# Designing a minibinder against a bacterial 4-phosphopantetheinyl transferase family protein

Target sequence: MIGNDIVDLSLAAQDSNWKRPRFLDKVFTTHEQTIISSSVDQHQMVWLLWSMKEAAYKAYVREYKYTFFNPKRLECQLGLNNEGVVNVDEKRYITKSILTSEYIHSIAMKFETPCSEIQLFKLSNCNLSATIRMKIKSYAALKYSKNVGVFEIIKSTLGFPDVYLNNKQIFKALSITHHGDYGAFAIY

Starting binder: NEEDEALIKAIFAAIHDDDDEEIKLARKLLKELKRRRRKLGDSDEADELSDIIEIAEFYLARKKSR

The predicted pose of the binder on its target:
């Protein structure tokens, strides 16, 4: 099971006022708030922890077919080299993140989940969703030596997408994300 | 309050989908949840809905398209 999340840091700075103390207390645990308050770049840390929670939540929903609305149930722990863990009750997801001055990308996976393909890209068009879907189909087309037109991307009733060929799911998991000028997918 | 729970589930399912149409749906559903919140006045139930609404608004704020 996998999930991923991308954050355009410039857009996030414009569109979100996370600095309100009561707001942090609704989204982040006491431990996470301590991490944020002790960080040199608090804006980057807020969005790193957020992207870890989002990535892990997507993996959790795909695995357990269950949704919830409490971000504090997803508790982040930071490790070395932009790696970490997100705990969801008794469940555990390993995270790997890329931090740049322009974006943050986090992927969450089960400890023994094999890596397949991850693509991250900057897009300067107004139909980011359609472009990401075409990139996924192009990857499937290359892997299966088929025309892109034979693949469909269909979302479950819980909102997570999968790739289909002849009405049959052909990858174990797909996670799609975009924010601002950035998009990514993770598939296996 | 089964209707409120169903509405909340639908909002957060739509929010976590990085699809522009789902984000539009989430905003529409959140508007309805806000309407329901206003009808409750001051209560523990109303405070819980206010917390949920604030969290949903934080998710949607980061999802603005350019």

All structures and binding outcomes here are computational estimates, and none has been measured.

## Variant 1

Q: Binder A13 grazes target L158, and binder Y59 contacts target W50 and hydrogen-bonds to E54. Binder R62 salt-bridges target D5 and contacts I6, W47, W50 and H179. What follows from A to T at position 13, Y to K at 59 and R to H at 62?

A: The result is a far better predicted binder and becomes the baseline. T13 rests on target L158, K59 keeps target W50 and salt-bridges E54, and H62 lies against target V7, W47 and W50. The new charge pair may help, but no swap is isolated.

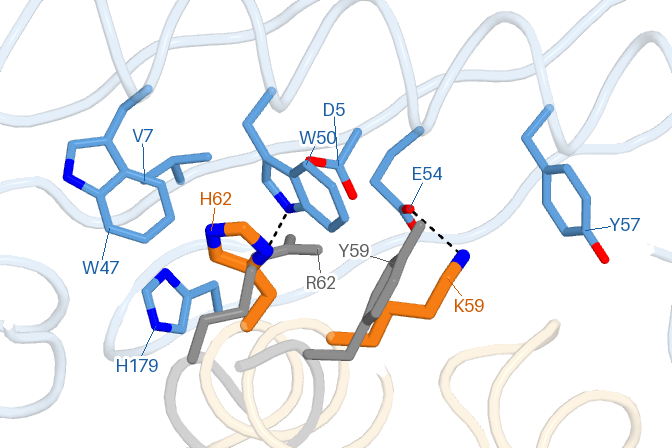
R to H at position 62 and Y to K at 59 near target W47, W50 and E54, with old side chains gray, new ones orange and target residues blue. These views use one predicted model apiece and draw its polar contacts as dashes; some don't hold up in repeat predictions, and the text doesn't count them.

## Variant 2

Q: Binder T13, D20 and D51 contact target L158, S129 and K26, respectively. What about T to I at position 13, with D to E at 20 and 51?

A: Together they are predicted to be neutral, so the baseline stands. Target L158 and S129 stay in contact, while the salt bridge to target K26 is lost.

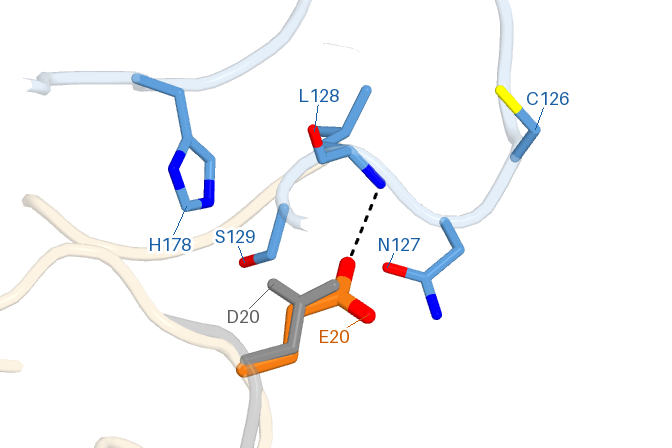
D to E at position 20, near target N127 and S129.

## Variant 3

Q: Binder T13 touches target L158, binder D18 engages target K58 and I176 through H178, and binder R66 salt-bridges target D8 and D181. How do T to Y at position 13, D to Y at 18 and R to S at 66 fare?

A: They are computed to be strongly unfavorable. Y13 reaches more of the target and Y18 hydrogen-bonds to target H178, but the salt bridges lost at positions 18 and 66 probably matter more.

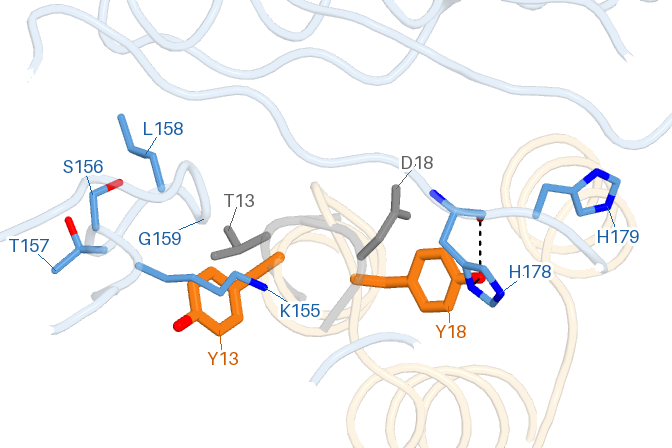
D to Y at position 18 and T to Y at 13, near target K155, L158 and H178.

## Variant 4

Q: Binder D17 salt-bridges target R133 and leans on K155. What does D to K at position 17 do?

A: The charge reversal is predicted to be neutral and is not kept. K17 hydrogen-bonds to target K155 and T157 and contacts L158 and G159, perhaps offsetting the lost bridge.

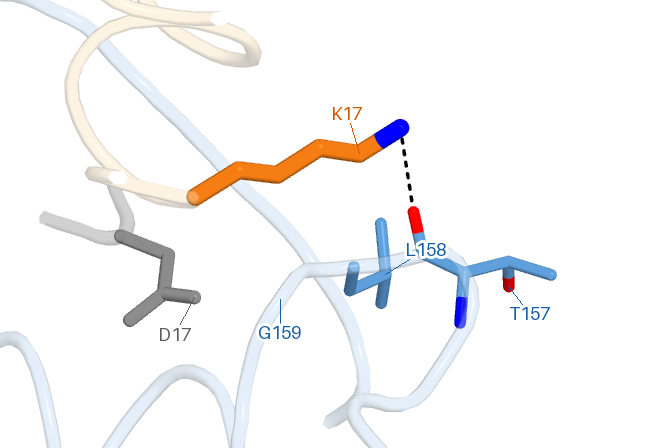
D to K at position 17 near target T157, L158 and G159, with the old binder overlaid on the new pose.

## Variant 5

Q: Binder R66 pairs with target D8 and D181 and hydrogen-bonds to S10. What happens with R to D at position 66?

A: This variant is a poorer predicted binder. D66 makes no lasting contact, probably because it is short and shares the charge of the two target aspartates.

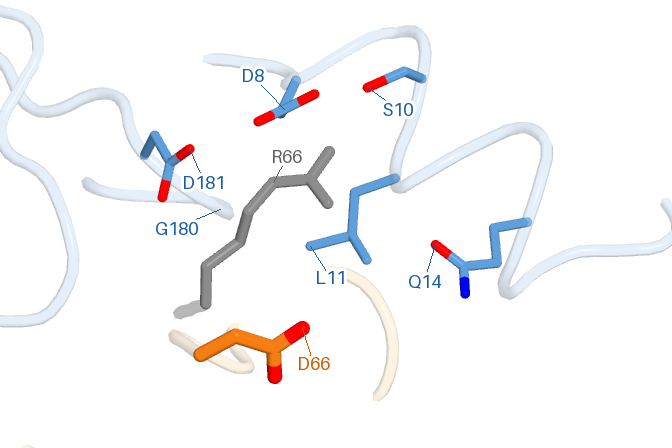
R to D at position 66, near target D8, S10 and D181.

## Variant 6

Q: On the third helix, binder E54 salt-bridges target R20 and K26 and touches F23. How does E to H at position 54 compare?

A: It is predicted to be deleterious. H54 offers only a hydrogen bond to target K26, suggesting that this basic patch prefers an acidic partner.

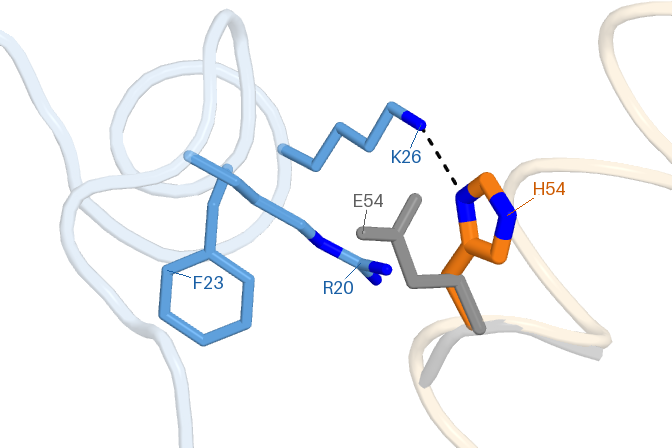
E to H at position 54, near target R20, F23 and K26.

## Variant 7

Q: Besides its polar contacts, binder R66 lies against target G180. What comes of R to P at position 66?

A: The swap is computed to be unfavorable. P66 retains only target G180. Proline cannot form salt bridges, which again points to a need for arginine's charge and reach.

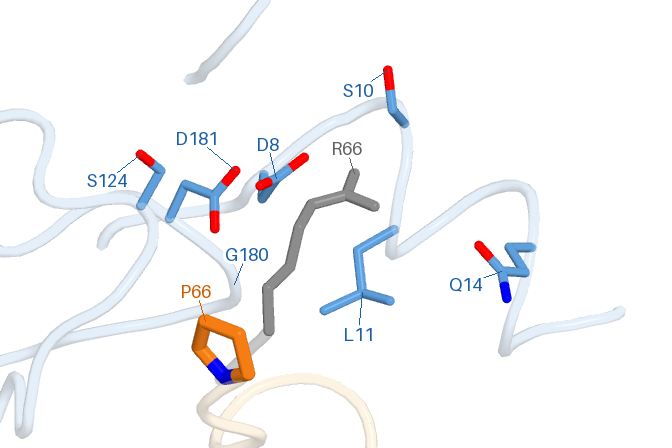
R to P at position 66, near target D8, G180 and D181.

## Variant 8

Q: From a loop, binder D18 salt-bridges target K58 and hydrogen-bonds to the backbone of T177 and H178. What about D to E at position 18?

A: It gives a poorer predicted binder. E18 still pairs with target K58, but its side chain loses the bonds to the target backbone. Length seems to matter even when charge is preserved.

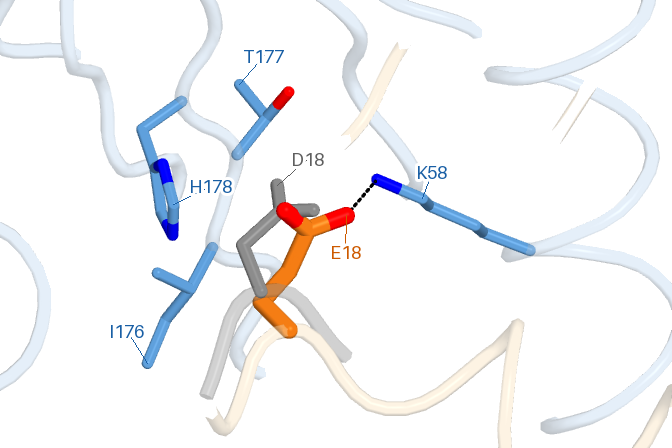
D to E at position 18, near target K58, T177 and H178.

## Variant 9

Q: Binder D20, on the second helix, sits against target S129. What does D to I at position 20 bring?

A: The change is predicted to be deleterious. I20 finds no stable partner, and binder D18 loses its hydrogen bond to target T177. A branched hydrophobic residue may suit this polar spot poorly.

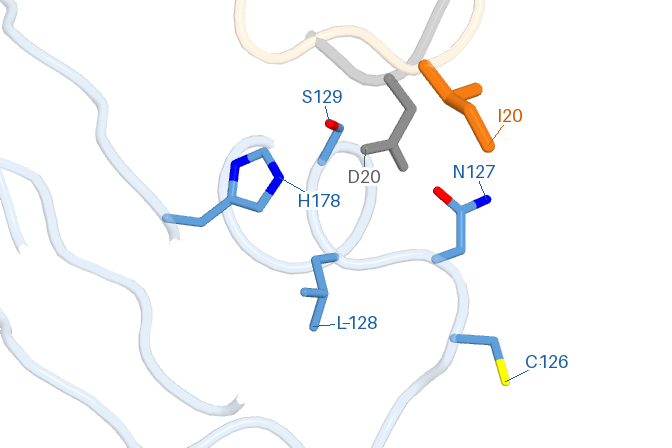
D to I at position 20, near target S129 and H178.

## Variant 10

Q: Binder D20 touches target S129, binder K63 sits near the like-charged target K58, and binder R66 bridges target D8 and D181. How do D to M at position 20, K to M at 63 and R to Y at 66 combine?

A: They yield a far poorer predicted binder. M20 disengages, M63 brushes target H179, and Y66 moves to target H178. The lost polar contacts plausibly outweigh any relief from repulsion.

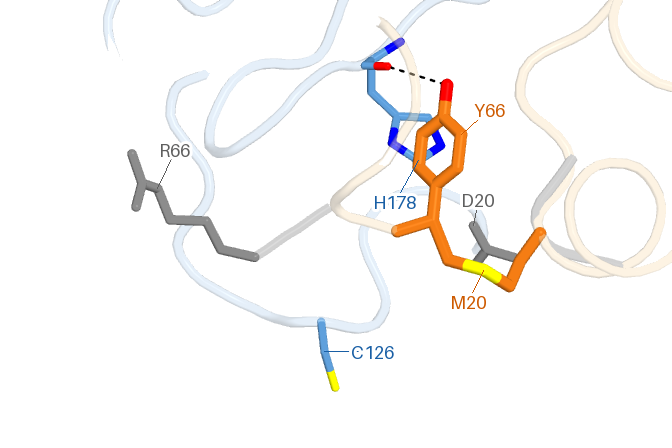
R to Y at position 66 and D to M at 20 near target C126 and H178, with the old binder overlaid on the new pose.

## Variant 11

Q: Binder F12 and T13 rest on target F69 and L158, while binder K59 pairs with target E54. What follows from F to W at position 12, T to M at 13 and K to Y at 59?

A: The set is computed to be unfavorable. W12 adds target Y57 and F68, and M13 keeps target L158, but Y59 trades the salt bridge for a hydrogen bond. That trade may contribute, as may the shifted contacts of binder H16.

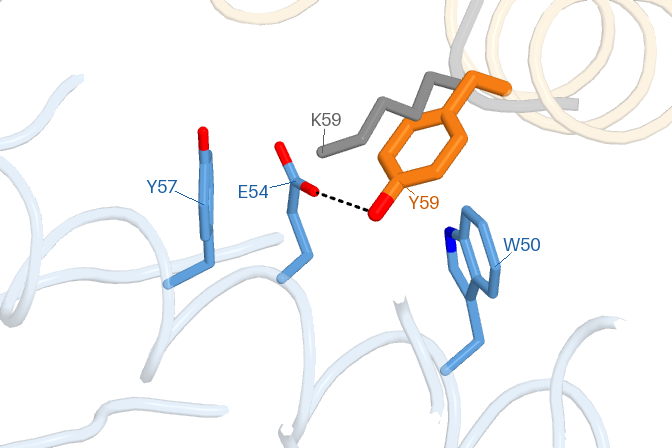
K to Y at position 59, near target W50, E54 and Y57.

## Variant 12

Q: Binder A61 hydrogen-bonds through its backbone to target H179. What does A to E at position 61 do?

A: It is predicted to be beneficial and joins the baseline. E61 only skims target D15, S16 and H179, while binder I8 and H62 gain packing against target F69 and H179. Other contacts are lost, so the cause is unclear.

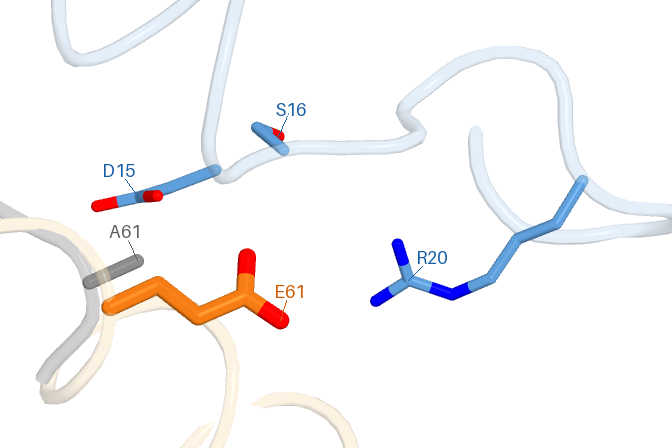
A to E at position 61, near target D15, S16 and R20.

## Variant 13

Q: Binder D18 engages target K58 and H178, binder F58 nestles against target F23, W47 and W50, and binder E61 skims target D15. What about D to L at position 18, F to Y at 58 and E to R at 61?

A: The combination is predicted to be strongly deleterious. L18 hardly reaches the target, Y58 loses target W47, and R61 rests on target D15. Losing the polar bonds of binder D18 is a likely contributor, though binder R66 also sheds contacts.

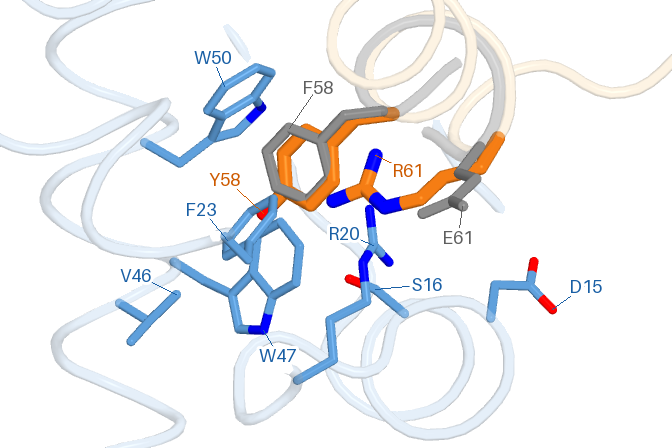
F to Y at position 58 and E to R at 61, near target D15, F23, W47 and W50.

## Variant 14

Q: In the binder's tail, K64 salt-bridges target D15 and shares a backbone hydrogen bond with target G180. How does K to E at position 64 fare?

A: A poorer predicted binder results. E64 has no stable contact, and binder R66 loses its bonds to target D8 and S10. Repulsion from target D15 may displace the tail.

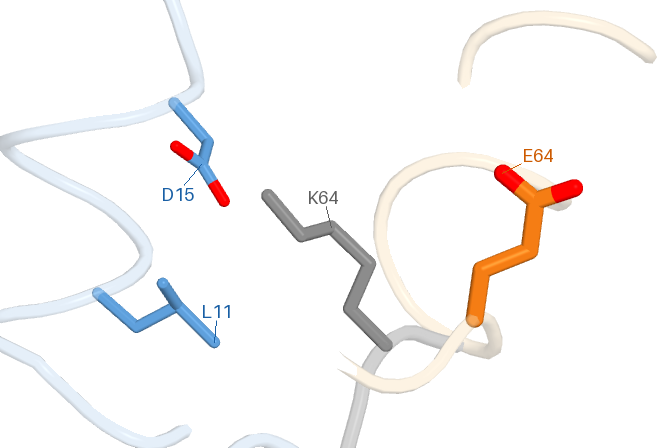
K to E at position 64, near target L11 and D15.

## Variant 15

Q: On the first helix, binder H16 lies against target K58, V61, G159 and F160. What happens with H to L at position 16?

A: The swap is computed to be favorable and is carried forward. L16 keeps those neighbors and adds target Y57. This largely nonpolar pocket probably suits leucine better than polar histidine.

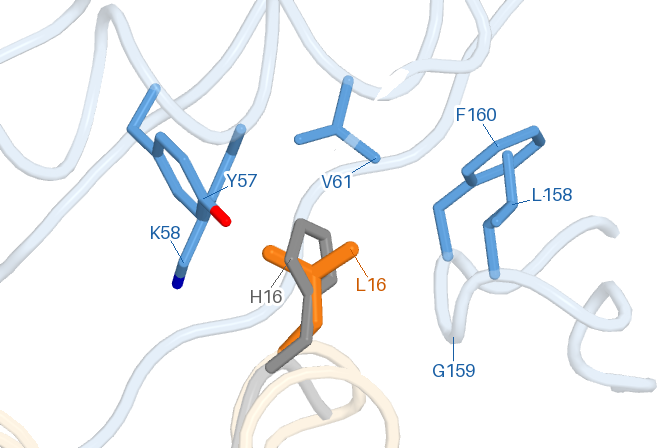
H to L at position 16, near target Y57, V61 and F160.

## Variant 16

Q: Binder D20 touches target S129 and bonds to it through its own backbone. What does D to E at position 20 do alone?

A: It is predicted to be neutral, leaving the baseline unchanged. E20 only grazes target N127 and S129, so acidity may count for more here than close packing.

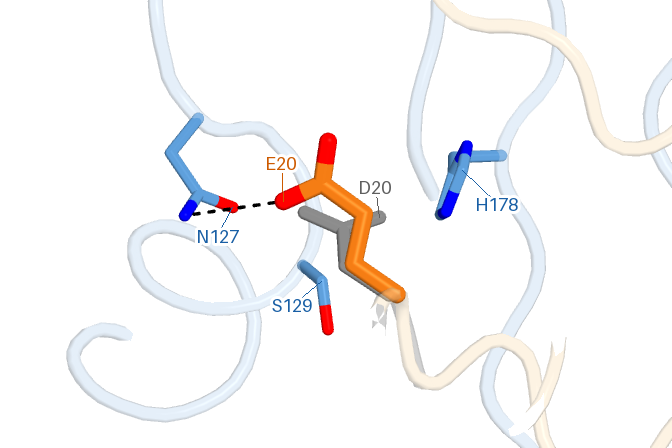
D to E at position 20, near target N127, S129 and H178.

## Variant 17

Q: Binder D17 pairs with target R133 and touches K155. What comes of D to Q at position 17?

A: This swap is predicted to be deleterious. Q17 hydrogen-bonds to target K155 and touches G159. Lysine also gives up the salt bridge without penalty, so the cost may instead lie in contacts lost by binder L16 and D18.

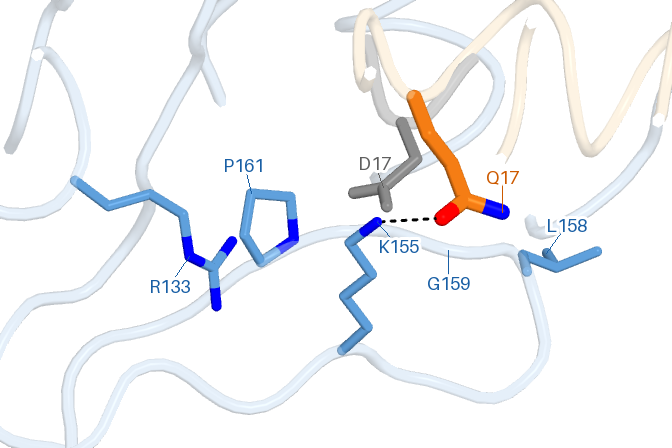
D to Q at position 17, near target R133, K155 and G159.

## Variant 18

Q: Binder F58 sits among target F23, W47 and W50. How does F to I at position 58 compare?

A: It is predicted to be neutral and is not adopted. I58 keeps target F23 and W50 and exchanges W47 for V27, suggesting that hydrophobic packing can serve without a ring.

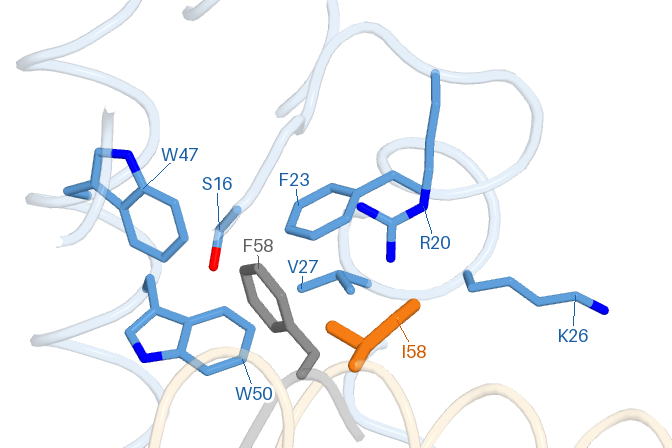
F to I at position 58, near target F23, V27, W47 and W50.

## What the predictions favor

The best design is variant 15, a far better predicted binder than the start. It carries T13, L16, K59, E61 and H62.

Final binder: NEEDEALIKAIFTAILDDDDEEIKLARKLLKELKRRRRKLGDSDEADELSDIIEIAEFKLEHKKSR

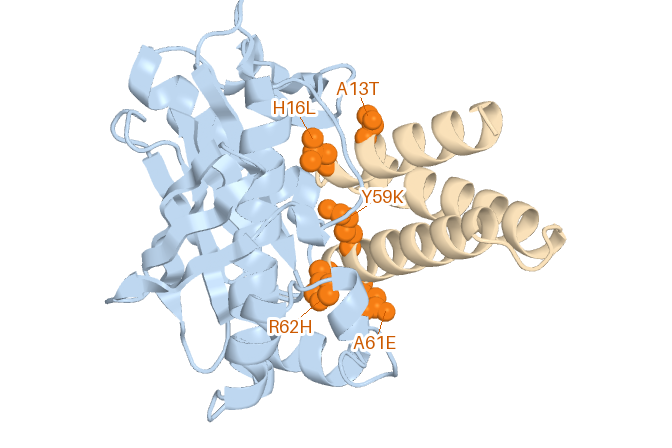
The final complex, with the target pale blue, the binder pale orange and side chains that differ from the start as orange spheres.

The predictions favor hydrophobic packing supported by matched charges. Leucine suits binder position 16, against target Y57, V61 and F160, while either phenylalanine or isoleucine serves at 58, against target F23 and W50. Binder I8, F12 and I55 cover target F69 and P71. Binder T13, K59 and H62 are favored as a group, with K59 pairing with target E54.

Among the acidic positions, the binder does best with a short aspartate at 18 for the backbone of target T177 and H178, either acid at 20, and glutamate at 54 for target R20 and K26. Glutamate is also favored at 61, for unclear reasons. Position 17 accepts aspartate or lysine better than glutamine. A positive tail is preferred, with binder K64 facing target D15 and binder R66 facing target D8 and D181.

The predictions argue against removing those tail charges, lengthening the side chain at 18, making 20 hydrophobic or giving up the acid at 54.